Side-chain substitutions in a minibinder for a MoaD/ThiS family protein

The target is a MoaD/ThiS family protein from a Chloroflexota bacterium.

Target sequence: MDISIQLDEPAWRMVGQKKISVRLDAESATLADVISELTKRFAALDAELRGHTGDFIPYSLFLNDEQVRWSEIARAPVHDGDRVRVILPIAGG

Starting binder sequence: PPLTIKKLYDALRKRGMDPESPKDKQKVIDLLKKNGITDYDPNDEDDYTSAIVKFGLMNPEFLQ

This is the structural model for those sequences.
């Protein structure tokens, strides 16, 4: 299955592209699987997205139309053609 | 409660700033600018939508 990722600033600048396609070779997958694949491909994002997971995660996640909490990504199913937005809700850049 | 893009767009429509209306698009762009959101291409629908979502996340009271 193919998942489309859109990154906000500053994350997209660390990768060099705002839009990323993630391919998962699985019958079923979760948003956690998408994030894991993304950070495997782009190690700089691992620190930016998940290295802040202790007491603070600055980015918000959208799966298609709906916001998904970081604590719930392992239970959020994804399907072929789904779109994930990774957004920093802080002005300036 | 989790934000949805539909709820955000409905709230903008009620204020005369329909993101899907060509007539209201400049109003939406102006709103985003007033809130410091300028790193996007308004002619790229995904980028434009993400900018609007960012605004909604920064201004949760807008959905009241």
């Amino acid at each position: 299955m193919d998942i489309s990722i859109q990154l906000d600033e500053p994350a997209w600048r660390m990768v060099g592209q705002k839009k990323i396609s993630v391919r998962l070779d699985a019958e079923s997958a979760t948003l956690a699987d998408v994030i894991s694949e993304l950070t495997k491909r782009f190690a700089a994002l691992d620190a930016e997205l998940r290295g802040h997971t202790g007491d603070f995660i600055p980015y918000s996640l959208f799966l298609n139309d709906e916001q998904v909490r970081w604590s719930e990504i392992a239970r959020a199913p994804v399907h072929d053609g789904d779109r994930v937005r990774v957004i920093l809700p802080i002005a300036g850049g | 409660p989790p934000l949805t893009i539909k709820k955000l767009y409905d709230a903008l429509r009620k204020r005369g700033m329909d993101p899907e209306s060509p007539k209201d698009k400049q109003k939406v762009i102006d709103l985003l600018k007033k809130n410091g959101i300028t790193d996007y291409d308004p002619n790229d629908e995904d980028d434009y939508t993400s900018a609007i979502v960012k605004f909604g996340l920064m201004n949760p009271e807008f959905l009241q």

Every structure and effect described here comes from a prediction model, and none has been measured in a binding experiment.

The first variant combines Leu3Ile and Thr4Asn in the binder's N-terminal loop, and the predicted effect is neutral. Like leucine, Ile3 rests against the target's Phe62 and forms a backbone hydrogen bond with its Gln67. Asn4 only grazes the target's Asp65 and Glu66, where threonine packs, but the binder's Lys6 now leans on Asp65. The preserved backbone pairing may explain the tolerance. The starting sequence remains the working design.

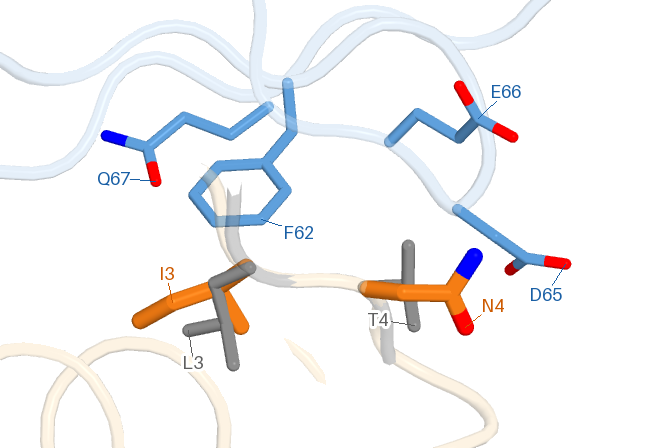
Leu3Ile and Thr4Asn beside target Phe62, Asp65, Glu66 and Gln67, with old side chains in gray, new ones in orange and target residues in blue. Dashes in these pictures mark polar contacts in a single prediction; the text counts only contacts that most of the models share.

With Asp46Ser and Thr49Ile, both in helix 3, the binder is more likely to bind, by the model. Asp46 forms salt bridges with the target's Lys19 and Arg83. Serine gives these up and instead hydrogen-bonds to target Gln6, Arg83 and Arg85, while Ile49 packs on Arg85 as threonine does. A small hydroxyl may fit this polar surface well, and isoleucine may suit the hydrocarbon stem of the arginine, although the two contributions cannot be separated. This variant becomes the working design.

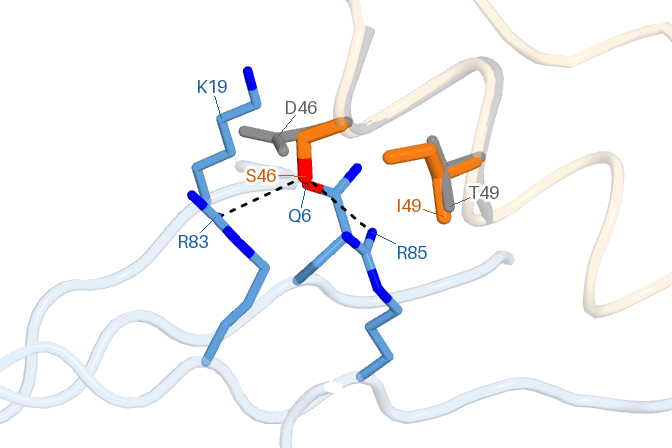
Asp46Ser and Thr49Ile with target Gln6, Lys19, Arg83 and Arg85.

The substitution Asp39Met, in the loop before helix 3, has a strongly negative predicted effect. Aspartate here makes a salt bridge with the target's Arg13, a hydrogen bond to its Trp12 and a backbone hydrogen bond to its Lys18. Methionine holds no lasting contact with the target. Removing a negative charge from beside target Glu9 might seem helpful, but the lost polar interactions appear to matter much more. Asp39 stays.

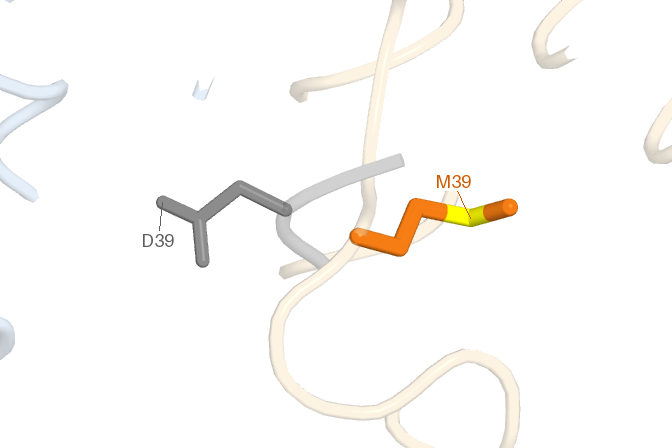
Asp39Met, with the old binder superimposed on the new pose and no target residue near enough to draw.

Val28Ile, Ser46Asp, Ser50Gln and Met58Gln together leave the binder less likely to bind, by the model. Position 28, in helix 2, is off the interface. Asp46 recovers its salt bridges, Gln50 trades a hydrogen bond to target Arg85 for contacts with Gln6, Asp8 and Ile87, and Gln58 reaches the backbone of target Ile90. Meanwhile the binder's Asp39 loses its hydrogen bonds to Trp12 and Lys18. New contacts along the helix may therefore come at the loop's expense, and the set is dropped.

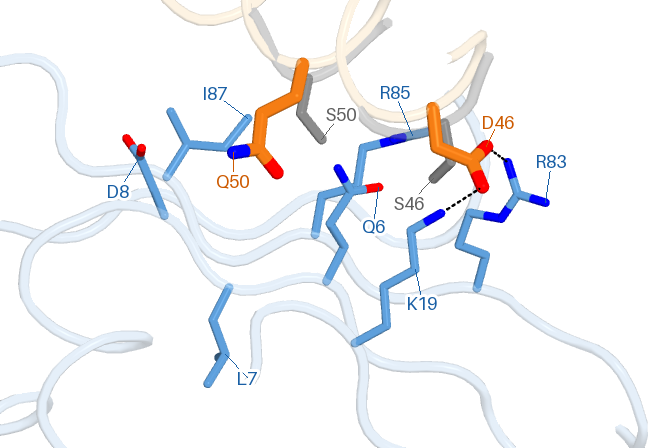
Ser46Asp and Ser50Gln with target Gln6, Leu7, Asp8, Lys19, Arg83, Arg85 and Ile87.

The same positions next receive Val28Ile, Ser46Glu, Ser50Phe and Met58His, and the predicted effect is strongly negative. Glu46 replaces serine's hydrogen bonds with a salt bridge to target Arg83. Phe50 spreads across target Gln6, Leu7, Asp8, Arg85 and Ile87, and His58 lies on Pro89 and Ile90. The binder's Asp39, however, lets go of both Trp12 and Arg13. Bulkier side chains may shift the helix and pull the loop away, though no single substitution can be blamed. None is kept.

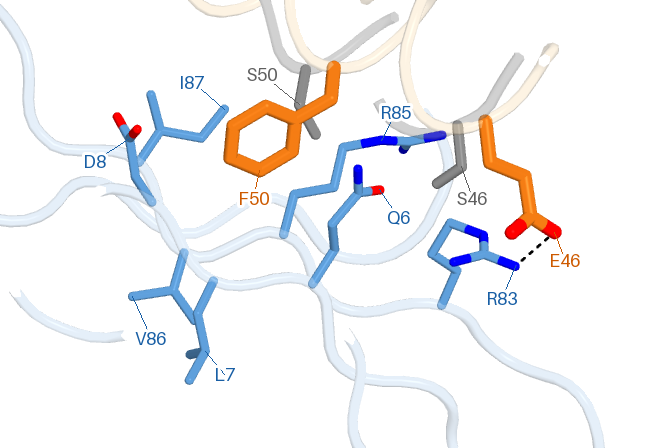
Ser50Phe and Ser46Glu with target Gln6, Leu7, Asp8, Arg83, Arg85, Val86 and Ile87.

A variant carrying Ile5Asn, Asp47Lys, Ile49Trp and Leu57Phe is far less likely to bind, by the model, which cannot place it reliably on the target. Only the old contacts can suggest why. Ile5, in helix 1, and Leu57, in helix 3, both pack on the target's Phe62; one becomes polar and the other larger. Asp47 pairs with target Lys18, which a lysine would tend to repel, and tryptophan may crowd target Arg85. The working design is unchanged.

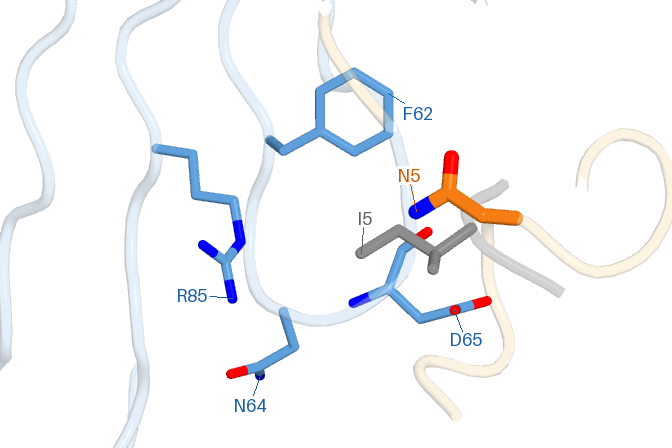
Ile5Asn, overlaid on the working design's pose, with target Phe62, Asn64, Asp65 and Arg85.

For Pro1Gly, at the binder's N-terminus, the predicted effect is positive. Neither residue makes a steady contact with the target, so the contacts do not explain the gain. Gly1 is carried into the working design.

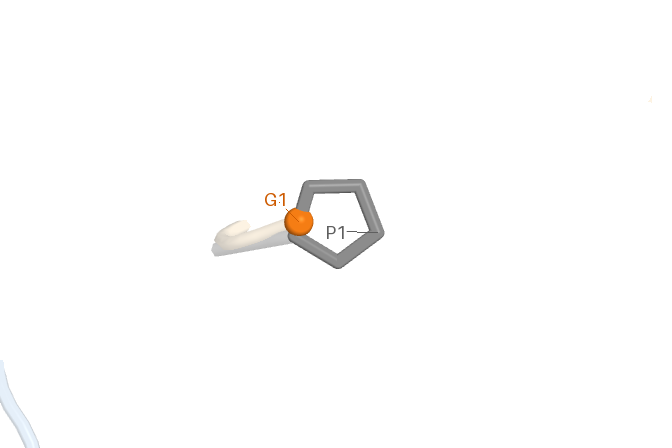
Pro1Gly, with no target residue near enough to draw.

Asp39Trp makes the binder less likely to bind, by the model. Tryptophan still packs on the target's Glu9 and keeps the backbone hydrogen bond to Lys18, but the interactions with Trp12 and Arg13 disappear. These remaining contacts may be why it costs less than methionine. Neither replacement supplies a negative charge for Arg13, and aspartate is retained.

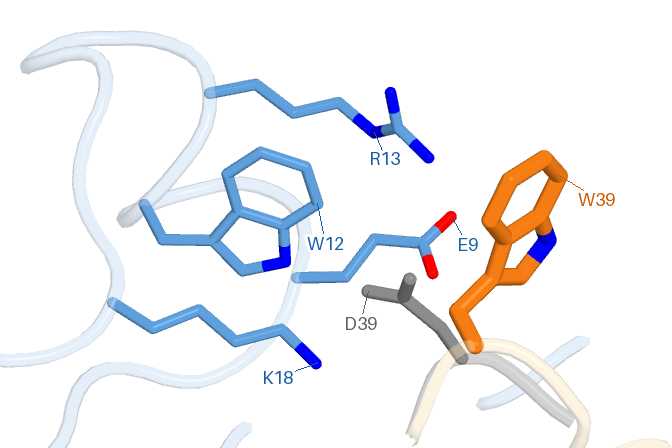
Asp39Trp with target Glu9, Trp12, Arg13 and Lys18.

Lengthening an acidic side chain in helix 3 with Asp47Glu has no appreciable predicted effect. Glutamate preserves the packing and salt bridge with target Lys18 but loses the hydrogen bond to Gln6. The binder's Asp39 also exchanges its backbone hydrogen bond to Lys18 for a salt bridge. Charge seems to count for more than exact length at position 47. The working design keeps Asp47.

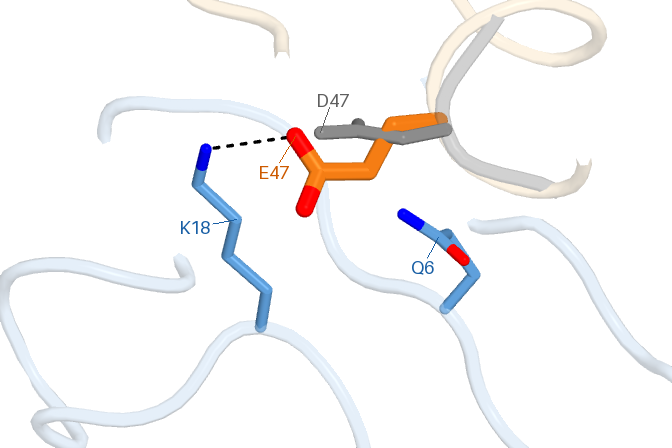
Asp47Glu with target Gln6 and Lys18.

When Asp39Asn, Tyr40Trp, Asp44Glu and Met58Phe are combined, the predicted effect is strongly negative. Asn39 hydrogen-bonds to target Glu9 and abandons Trp12, Arg13 and Lys18. Trp40 loses tyrosine's faint touch on Lys18, Glu44 maintains the salt bridge to target Lys19, and Phe58 moves off target Pro89 while packing on Ile90 and Ala91. Asparagine resembles aspartate in shape but lacks its charge, so the result fits the earlier losses at position 39 without isolating that cause. The variant is set aside.

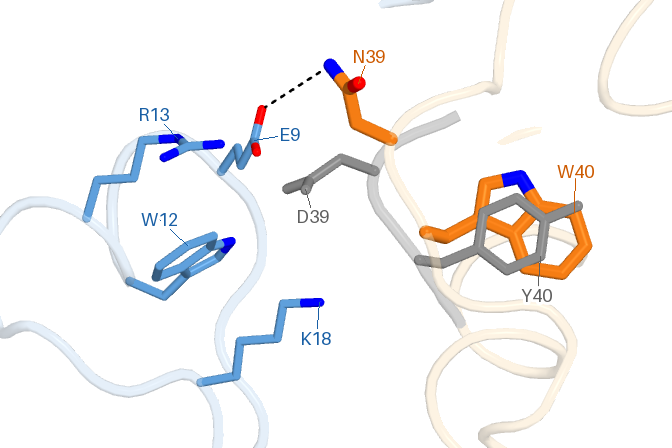
Asp39Asn and Tyr40Trp with target Glu9, Trp12, Arg13 and Lys18.

The pair Thr4Ser and Ile49Gln gives a binder that is much less likely to bind, by the model. Ser4 hardly reaches the target's Asp65 and Glu66, and the binder's Ile5 and Lys6 lose backbone hydrogen bonds to Asp65. Gln49 adds a hydrogen bond to target Arg85, but nearby Ser46 loses its bond to Arg83. The earlier variant with Asn4 also packs lightly and is tolerated, so the weakened backbone bonding or the change at 49 is the likelier cause. Neither substitution is adopted.

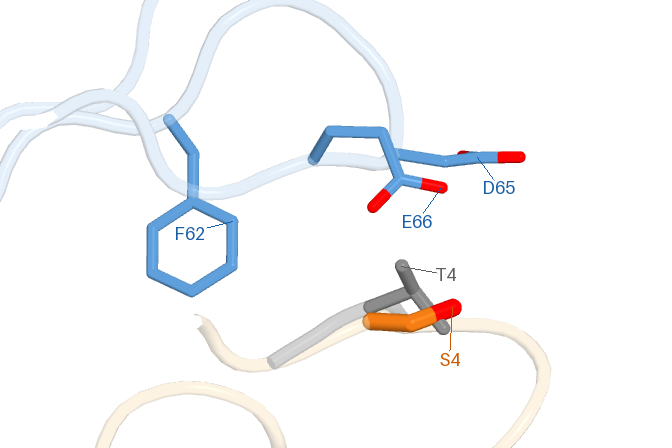
Thr4Ser with target Phe62, Asp65 and Glu66.

Tyr48Trp, in helix 3, leaves the predicted likelihood of binding essentially unchanged. Neither ring has a stable contact with the target, which probably explains the tolerance. Elsewhere, the binder's Asp39 gains a salt bridge to target Lys18, and Lys54 loses a hydrogen bond to the backbone of target Ile90. Tyr48 remains.

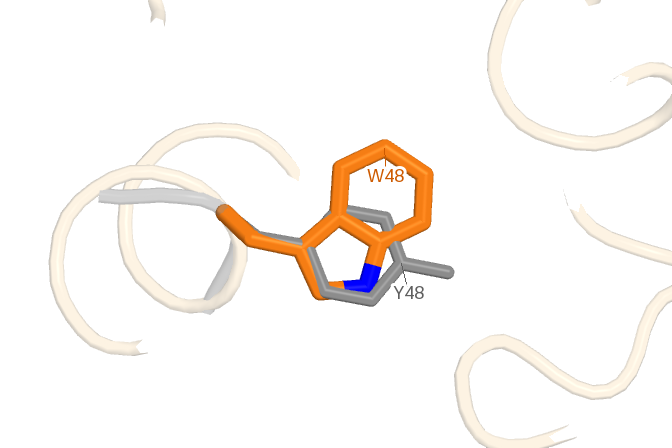
Tyr48Trp, with no target residue near enough to draw.

The next variant contains Ile5Lys, Asn35Asp, Tyr40His and Ile49Tyr. Its predicted effect is strongly negative, and the model finds no dependable binding arrangement. Asn35 and Tyr40 only brush the target in the working design, whereas Ile5 packs on target Phe62 and Ile49 on Arg85. This variant and the earlier one with Asn5 both combine a polar residue at 5 with an aromatic one at 49, so either feature could be responsible. All these substitutions are discarded.

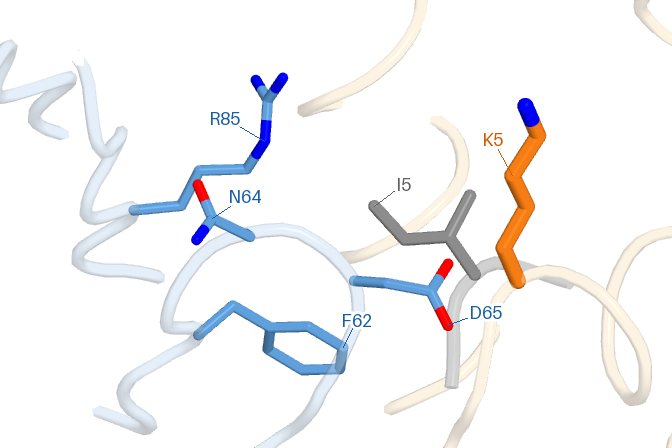
Ile5Lys, overlaid on the working design's pose, with target Phe62, Asn64, Asp65 and Arg85.

With Ile49Val and Ser50Pro, the binder is far less likely to bind, by the model. Val49 scarcely meets the target's Arg85, and Pro50 loses serine's hydrogen bond to that residue, making only a glancing contact with Ile87. The binder's Asp39 also loses its hydrogen bonds to Trp12 and Lys18. Proline lacks a backbone amide hydrogen and may distort helix 3, which makes it the stronger suspect. The pair is not kept.

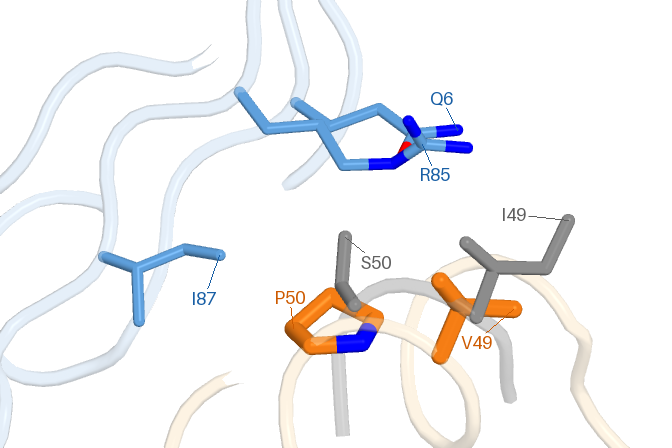
Ser50Pro and Ile49Val with target Gln6, Arg85 and Ile87.

Leu3Tyr, Glu45Asp, Ile49Val and Gln64Asn together have a positive predicted effect. Tyr3 retains the packing on target Phe62 and the backbone pairing with Gln67, and now packs against Gln67 as well. The binder's Met58 adds contact with target Ile90, while binder positions 45 and 64 stay clear of the target. The broad tyrosine ring is a plausible source of the gain, though it is not tested alone. With Ser50 intact, Val49 packs on Arg85, which supports the suspicion of proline in the previous variant. This becomes the working design.

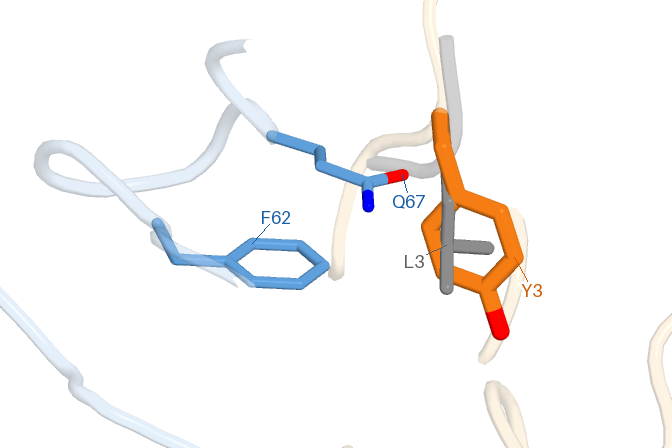
Leu3Tyr with target Phe62 and Gln67.

Lys54Tyr, in helix 3, makes the binder much less likely to bind, by the model, and no trustworthy complex emerges. Lysine packs on the target's Asp8 and Ile87, forms a salt bridge with Asp8 and hydrogen-bonds to the backbone of Leu88. A rigid, neutral ring probably cannot replace this combination of a flexible stem and a charged tip. Lys54 stays.

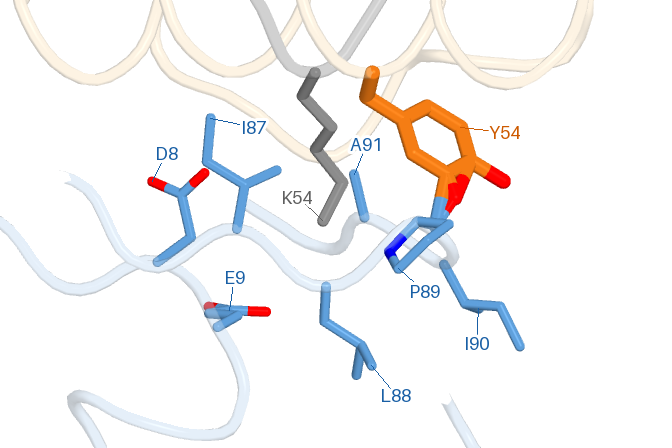
Lys54Tyr with target Asp8, Glu9, Ile87, Leu88, Pro89, Ile90 and Ala91.

The best design overall differs from the start by Pro1Gly, Leu3Tyr, Glu45Asp, Asp46Ser, Thr49Val and Gln64Asn. By the model, it is far more likely to bind than the starting binder, and its interface is predicted with confidence.

Final binder sequence: GPYTIKKLYDALRKRGMDPESPKDKQKVIDLLKKNGITDYDPNDDSDYVSAIVKFGLMNPEFLN

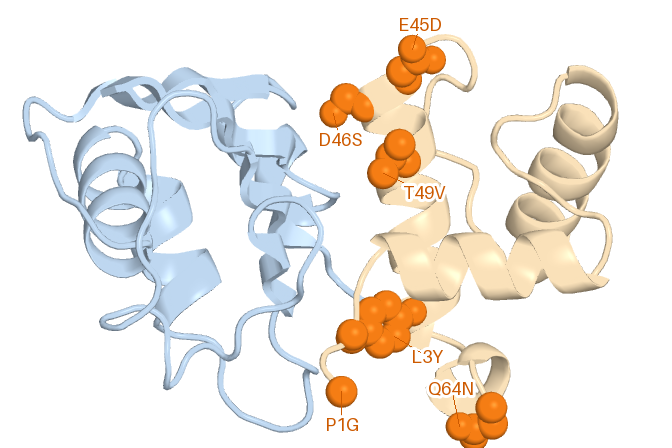
The whole final complex, with the target in pale blue, the binder in pale orange and side chains that differ from the start as orange spheres.

For this target, the predictions most clearly favor two charged binder residues: Asp39, facing Trp12 and Arg13, and Lys54, facing Asp8 and the Leu88 backbone. Single substitutions at either position lower the predicted likelihood of binding. Acidic residues at binder positions 44 and 47 complement the target's Lys19 and Lys18, with either aspartate or glutamate tolerated at 47.

The favored designs also cover the target's Phe62 and Ile87 with Tyr3, Ile5, Val53 and Leu57, extend Met58 over Pro89 to Ala91, and pair their N-terminal backbone with target Asp65 and Gln67. Around the target's Gln6, Arg83 and Arg85, they use serines at 46 and 50 and isoleucine or valine at 49. On the weaker evidence of combined substitutions, the predictions disfavor polar residues at 5, aromatic residues at 49, and bulk or proline at 50. Extra contacts along helix 3 are a poor trade in these models when Asp39 loses its hold on the target.